The starting design is a 70-residue minibinder directed at TtuA, an HTH-type transcriptional regulator from the Agrobacterium tumefaciens complex.

Target sequence: MEMDAFTLDQFRIFIAVVEAGSFSAAARRLNRAKSAVTYAVQKLEDQVGTNLFDRSAYRPTLSEAGHILLPKAQRVLDDVARSAKLLGIEPGSFAILRPLDGHAP

Starting design: MNEEEEFIIRLIIIAIIYAKLRDIVEEIMEETPDPLVRLRAKRLLKIFDEFIDIYISFVKYKIKKEEEEN

Folding the sequences together gives this model.
């Protein structure tokens, strides 16, 4: 079993799905493939051991676990963005940050 | 140990790792003579605390769900 940690990219994608109201709309908003969006959310759900969205309706809605995560993920991203702004780094630069990929040996 | 207990322990271990890293950053903040390093350490401590809170929140959530099922 791998020990995975939350990533900022996963939080950003999760919040984008909440704000856009669908995975497809979030993917368009982020200029990312829909599969990357669904994968990031699935990784988060695997890490917390429960679904963050209820997918039984046309549009996904937050689950109880999703309601727990949302304000905390927002707080992390806000604090990271505030720190980047003090350094003169555009907040959008964090959109280039991706989860660690399979390049590692 | 069952799958739910293993998962809860995994979250706790990750929270402990973050707490240990936080202690190191706190020591740097207290001992550094450089105010810029101190400011950055202080901000990093806050971010570590926020991550720890997330992991602990889900530990509590998972325990509560287990108690409701029993």
């Amino acid at each position: 079993m791998e020990m995975d940690a939350f990533t900022l990219d996963q939080f950003r994608i999760f919040i984008a799905v909440v704000e856009a109201g669908s995975f497809s709309a979030a993917a368009r908003r982020l200029n990312r493939a829909k599969s990357a969006v669904t994968y990031a959310v699935q990784k988060l759900e695997d890490q917390v051991g429960t679904n963050l969205f209820d997918r039984s309706a046309y549009r996904p809605t937050l689950s109880e676990a999703g309601h727990i995560l949302l304000p905390k993920a927002q707080r992390v991203l806000d604090d990271v963005a505030r720190s980047a702004k003090l350094l003169g780094i555009e907040p959008g630069s964090f959109a280039i940050l991706r989860p660690l990929d399979g390049h590692a040996p | 140990m069952n799958e739910e207990e293993e998962f809860i322990i995994r979250l706790i271990i990750i929270a402990i790792i973050y707490a240990k890293l936080r202690d190191i950053v706190e020591e740097i903040m207290e001992e550094t003579p450089d105010p810029l390093v101190r400011l950055r350490a202080k901000r990093l401590l806050k971010i570590f605390d926020e991550f720890i809170d997330i992991y602990i929140s889900f530990v509590k959530y998972k325990i509560k769900k287990e108690e409701e099922e029993n």

The binder lays its second helix along a largely helical face of the target. At the center, its Ile47, Phe51, Ile54 and Phe58 meet a nonpolar strip that includes target Phe6, Phe11, Val48, Leu69, Val76 and Val80. Alongside, binder Lys46, Asp53 and Lys65 form salt bridges with target Asp79, Lys72 and Glu64, respectively. The first helix contributes Phe7, which rests against target residues 47 to 49.

All structures and effects on binding described here are computed from a model of the interface, and none is measured. Each design is compared with the reference, the best design up to that point.

The first substitution, phenylalanine 51 to tyrosine, scores about level with the reference. The ring keeps its place against target Phe6, Phe11 and Val76, and the side chain gains a hydrogen bond to the backbone of Phe6. Elsewhere, binder Phe7 loses target Gln47 and binder Arg40 loses target Leu87, which may offset the new bond. Phe51 stays.

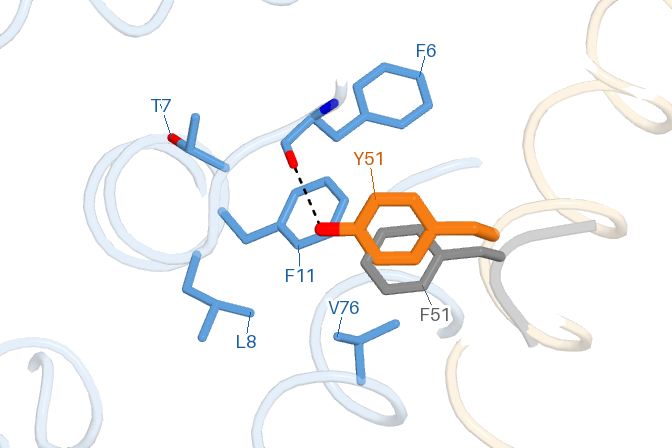
Phenylalanine 51 to tyrosine beside target Phe6, Phe11 and Val76, with the old side chain in gray, the new one in orange and target residues in blue. In every panel, a dashed line is a polar contact in that particular model; a bond that most other predictions lack is treated as absent in the text.

Changing lysine 46 to arginine gives a predicted loss. The lysine, on the second helix, lies against target Asp79 and pairs with its charge. Arginine is also positive, but this design cannot be placed reliably on the target. Its broader, flatter tip may fit the site less well.

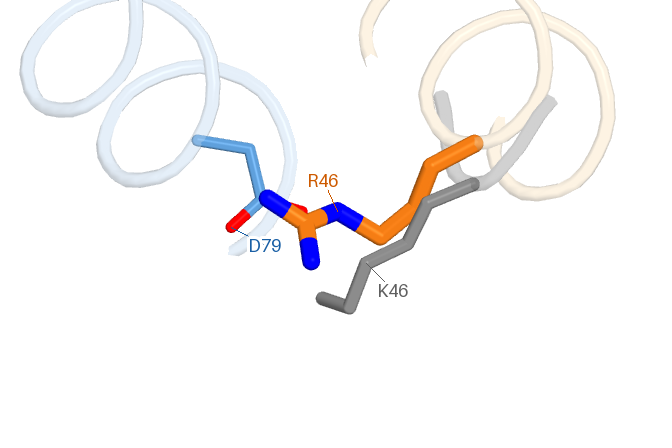
Lysine 46 to arginine, shown with target Asp79.

The next design combines phenylalanine 51 to tryptophan, serine 57 to glutamate and phenylalanine 58 to leucine, and it scores below the reference. It enlarges one central ring, removes another, and replaces a serine that hydrogen-bonds to target Lys72. The resulting position of the binder is uncertain, and this design cannot separate the three effects.

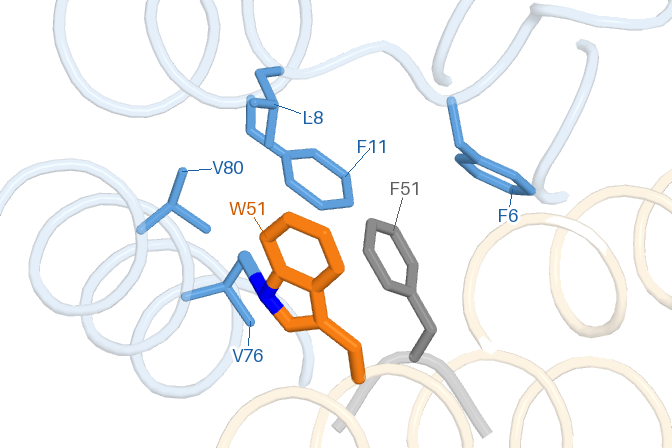
Phenylalanine 51 to tryptophan among target Phe6, Leu8, Phe11, Val76 and Val80.

On its own, phenylalanine 58 to leucine is also a predicted loss, with no dependable placement. The original ring spans target Val48, Ala65, Ile68 and Leu69. Leucine is nonpolar too, but is probably too small to cover that patch. This substitution could be enough to account for the preceding result.

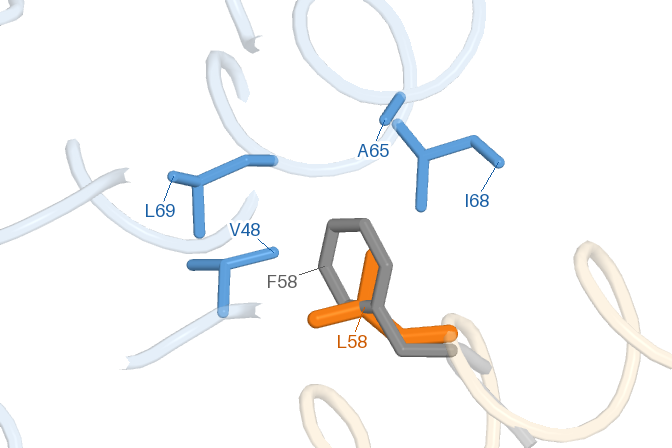
Phenylalanine 58 to leucine, with target Val48, Ala65, Ile68 and Leu69.

Arginine 10 to serine scores below the reference. The arginine, on the first helix, only grazes target Met1, Glu2 and Met3, yet without it the model finds no convincing arrangement. Such light contact explains little, though a long positive side chain may suit the acidic start of the target chain.

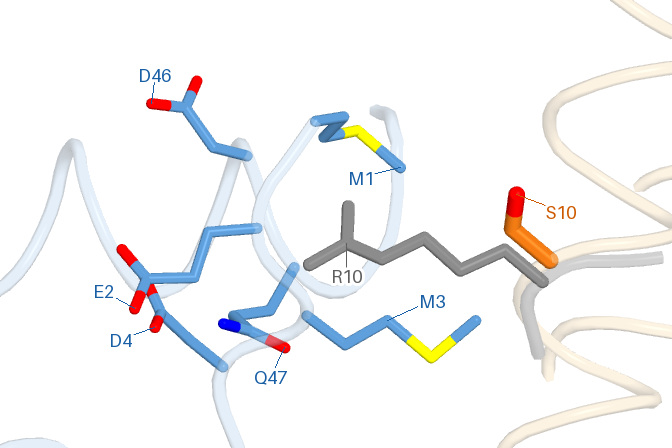
Arginine 10 to serine near target Met1, Glu2, Met3 and Asp4.

With phenylalanine 7 to tyrosine comes a predicted gain. The phenylalanine touches target Gln47, Val48 and Gly49, whereas the tyrosine touches only Gly49. However, binder Arg10 now hydrogen-bonds to the backbone of target Asp46, and binder Lys62 both contacts target Val48 and bonds to its backbone. The benefit may therefore come from how neighboring side chains settle around the more polar ring. This design becomes the reference.

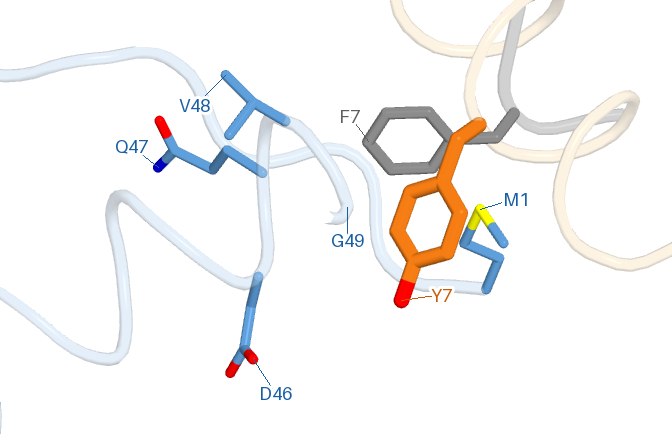
Phenylalanine 7 to tyrosine beside target Asp46, Gln47, Val48 and Gly49.

Replacing arginine 43 with valine scores above the new reference. On the second helix, the arginine leans on target Leu86. The valine instead meets target Ser83 and Phe94, while binder Leu39 gains contact with target Leu87. A compact side chain plausibly lets this mostly nonpolar region fit together differently. Val43 is carried forward along with Tyr7.

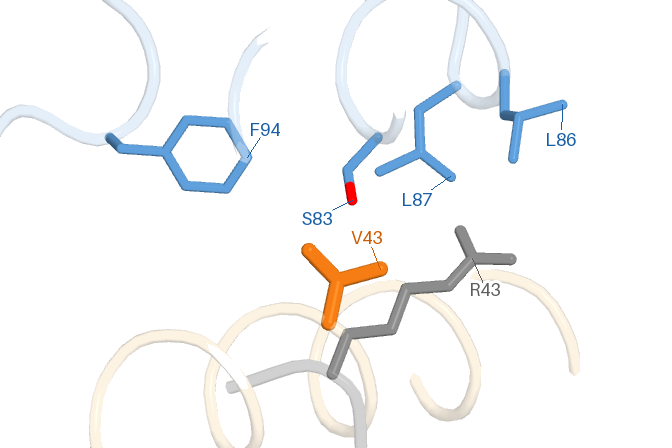
Arginine 43 to valine, with target Ser83, Leu86, Leu87 and Phe94.

Isoleucine 17 to lysine yields a predicted gain. Neither side chain at this first-helix position holds a consistent contact with the target in this comparison. Binder Tyr7 picks up target Val48, while binder Arg10 and Ile13 lose target Met1 and Met3, respectively. These shifts offer no clear explanation. Lys17 joins the reference.

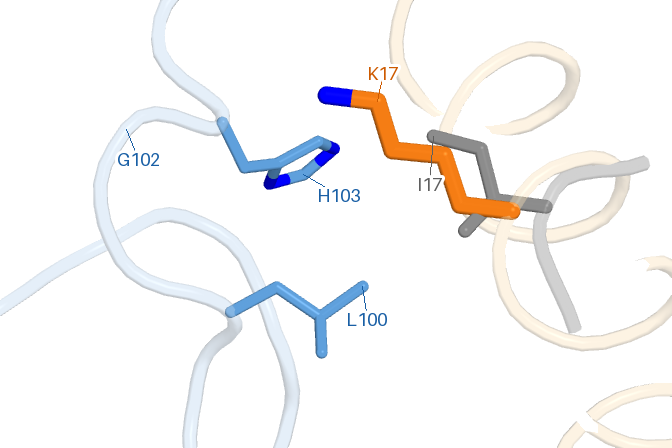
Isoleucine 17 to lysine, shown with target Leu100, Gly102 and His103.

Leucine 44 to glycine leaves the score essentially unchanged. The leucine, on the second helix, rests on target Phe94, and the glycine merely brushes target Ile96. The leucine's contact thus seems dispensable, although glycine generally makes a helix less stable. The reference keeps Leu44.

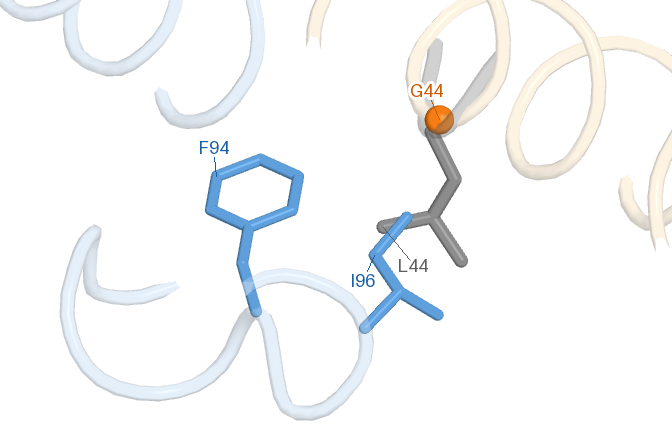
Leucine 44 to glycine near target Phe94 and Ile96.

A design with lysine 62 to leucine scores below the reference. Near the end of the second helix, the lysine lies against target Val48 and hydrogen-bonds to the backbones of Val48 and Gly49. Leucine touches Gly49 but has no donor in its side chain. Binder Tyr7 also loses target Val48, while binder Tyr61 gains target Thr50. The missing hydrogen bonds are a likely cause.

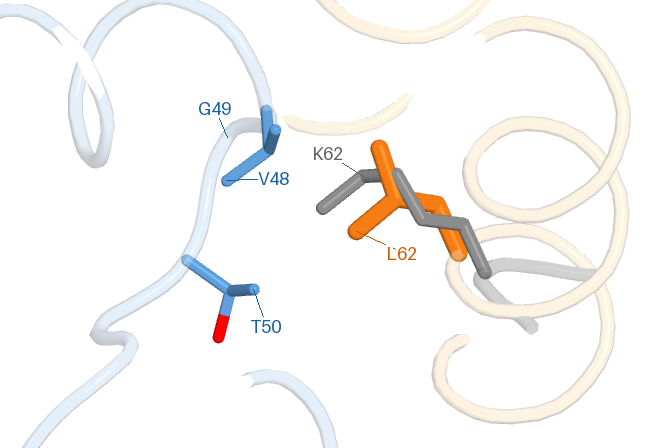
Lysine 62 to leucine beside target Val48, Gly49 and Thr50.

Leucine 11 to histidine brings a large predicted loss. This first-helix leucine only skims target Gln47 and Val48, and histidine adds a hydrogen bond to the backbone of Gln47. Binder Lys46 and Tyr61 also gain contact, but binder Phe51 loses target Phe6 and binder Lys62 loses its bond to target Val48. A polar ring here appears to disturb more useful interactions than it supplies.

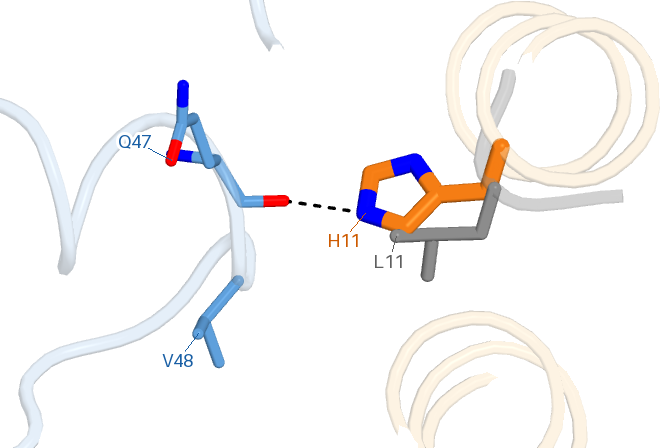
Leucine 11 to histidine, with target Gln47 and Val48.

Isoleucine 14 to histidine scores much the same as the reference. One turn farther along the first helix, the isoleucine is in faint contact with target Asp4 and Ala5. Histidine settles against target Met3 and Ala5 and bonds to the backbone of Met3, while binder Tyr7 loses target Val48. Contacts with this possibly mobile end of the target seem to add little, and Ile14 remains.

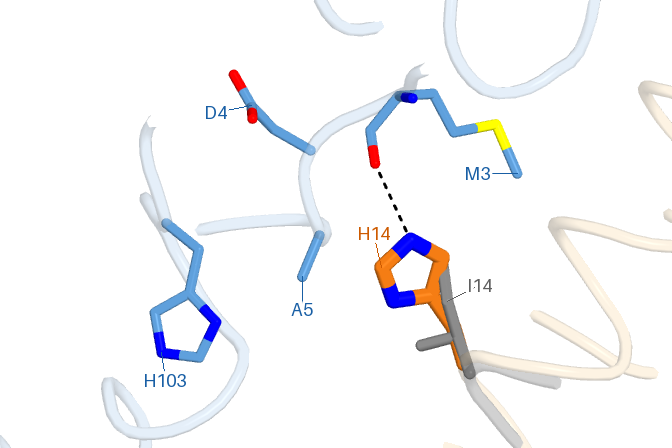
Isoleucine 14 to histidine near target Met3, Asp4 and Ala5.

Together, glutamate 6 to glutamine, valine 25 to aspartate and valine 43 to arginine produce a predicted gain. Positions 6 and 25, on the first helix, have no lasting target contact before or after. At 43, valine's contacts with target Ser83, Leu87 and Phe94 give way to arginine's with Ser83 and Leu86, including a hydrogen bond to Ser83. The arginine also approaches the like charge of target Arg82, while binder Lys46 is no longer close to Arg82 and lies against target Asp79.

No single substitution can take the credit. Since replacing arginine at 43 was favorable earlier, either the preference depends on its surroundings or the other substitutions supply the gain. All three enter the reference.

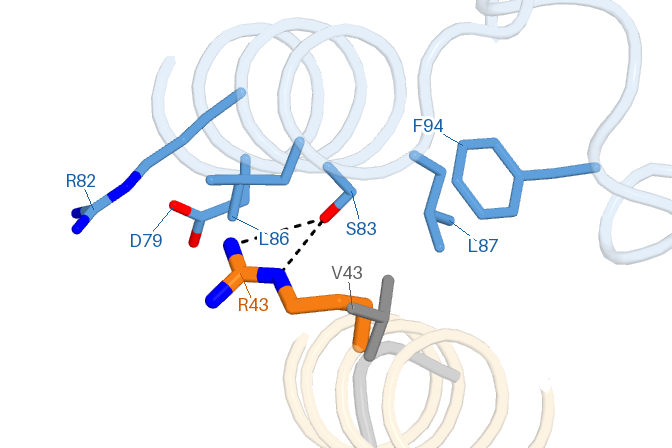
Valine 43 to arginine among target Arg82, Ser83, Leu86, Leu87 and Phe94.

Isoleucine 54 to aspartate scores far below the reference. The isoleucine sits in the middle of the interface against target Phe6, Phe11, Leu69 and Lys72, and the variant has no trustworthy placement. Aspartate would remove nonpolar surface and bury a charge, a cost that the nearby lysine apparently cannot repay.

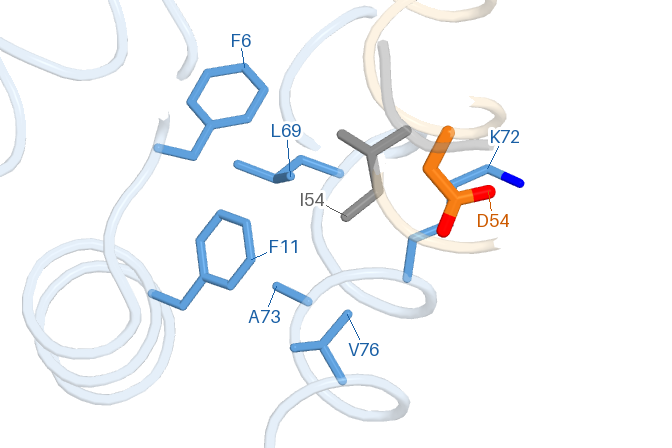
Isoleucine 54 to aspartate, laid onto the reference pose, with target Phe6, Phe11, Leu69 and Lys72.

For lysine 62 to tryptophan, the result is a predicted loss. Tryptophan keeps a hydrogen bond to the backbone of target Val48 and lies against Gly49 and Thr50, while binder Tyr61 trades target Ala65 for Thr50. Like leucine, it gives up the bond to Gly49 and the packing against Val48. Both results suggest that lysine's slender chain and amino tip suit this site especially well.

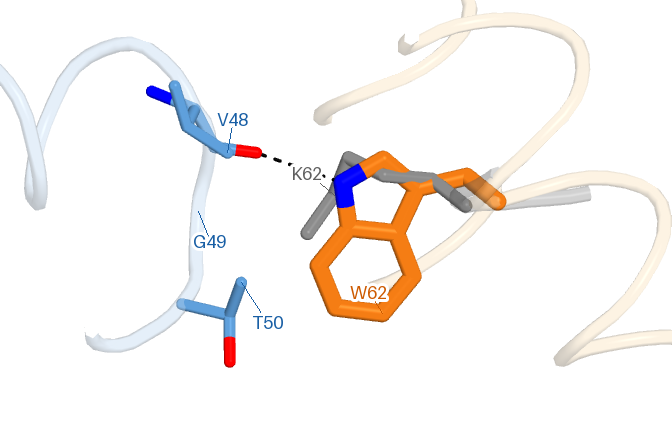
Lysine 62 to tryptophan beside target Val48, Gly49 and Thr50.

The combination of isoleucine 14 to histidine, arginine 40 to leucine and glutamate 50 to aspartate scores below the reference. His14 bonds to the backbone of target Asp4 and touches Ala5. Leu40 keeps the arginine's contact with target Leu87 but loses Pro105. Asp50 stays against target Arg75 and shifts its packing from Asp79 to Val76, still close to the negative charge of Asp79.

Elsewhere, binder Asp53 gains a salt bridge with target Arg75, binder Leu39 moves from target Leu87 to Leu86, and binder Arg43 loses target Ser83. His14 alone was neutral in an earlier reference, which casts suspicion on the other two substitutions without isolating either.

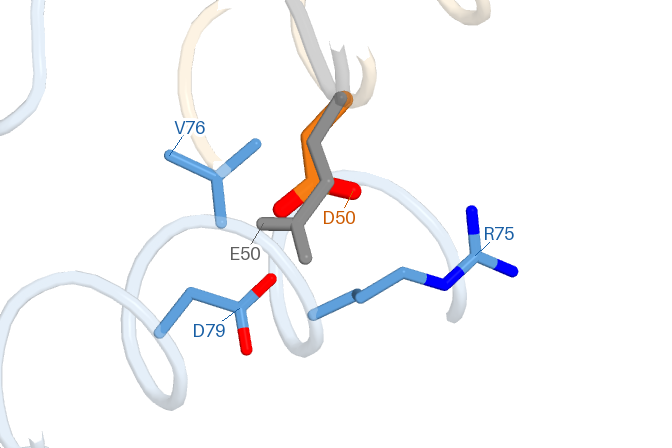
Glutamate 50 to aspartate, with target Arg75, Val76 and Asp79.

A large predicted loss follows from tyrosine 7 to histidine, arginine 10 to glutamate and phenylalanine 58 to tyrosine. The binder's placement becomes unreliable, so only the old contacts are informative. His7 shrinks the ring that meets target Val48 and Gly49, Glu10 reverses a charge beside target Met3, and Tyr58 brings a hydroxyl to the nonpolar patch around target Ile68 and Leu69. Any of these could contribute.

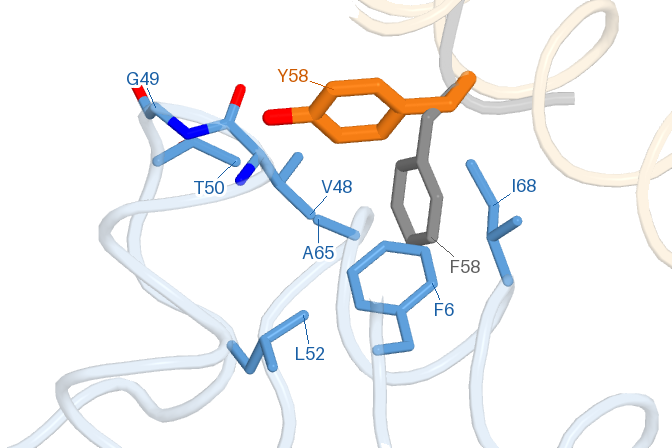
Phenylalanine 58 to tyrosine, laid onto the reference pose, with target Val48, Ala65 and Ile68 among the surrounding residues.

The best design overall is the reference that emerged from the substitutions at positions 6, 25 and 43. It differs from the start by Gln6, Tyr7, Lys17 and Asp25, with Arg43 restored. It scores far above the starting design, and its interface is predicted with confidence. In this model, binder Lys17 reaches target Leu100, and binder Tyr18 and Leu21 meet target Pro99.

Final design: MNEEEQYIIRLIIIAIKYAKLRDIDEEIMEETPDPLVRLRAKRLLKIFDEFIDIYISFVKYKIKKEEEEN

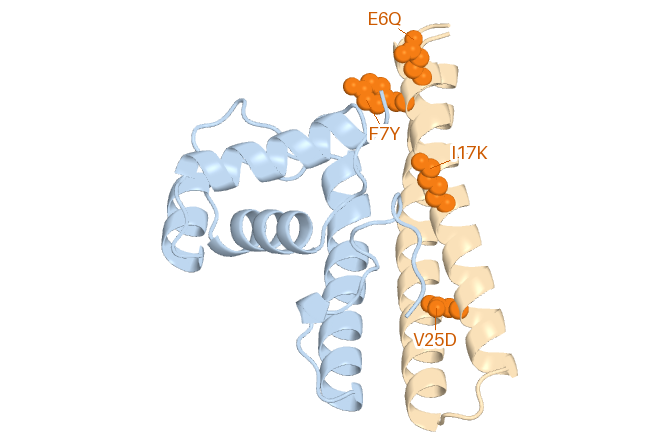
The final complex, with the target in pale blue, the binder in pale orange and the side chains that differ from the start as orange spheres.

Against this target, the predictions favor a helix that covers the nonpolar strip with isoleucine at binder position 54, phenylalanine at 58, and phenylalanine or tyrosine at 51. Binder Ile47, Tyr55 and Tyr61 extend that surface, and Asp53 and Lys65 form salt bridges beside it, though none was varied. At the edges, the predictions favor Lys46 opposite target Asp79, and Lys62 bonding to the backbone of target Val48 and Gly49. On the first helix they favor Tyr7, Arg10, Leu11 and, for unclear reasons, Lys17. Binder positions 14 and 44 appear tolerant, and 43 can hold valine or arginine.

The predictions weigh most heavily against a negative charge at binder position 54 and histidine at 11. They also disfavor a smaller side chain at 58, serine at 10, arginine at 46, and leucine or tryptophan at 62. An added hydrogen bond brings no predicted gain at 11, 14 or 51, where each comes with the loss of contacts elsewhere.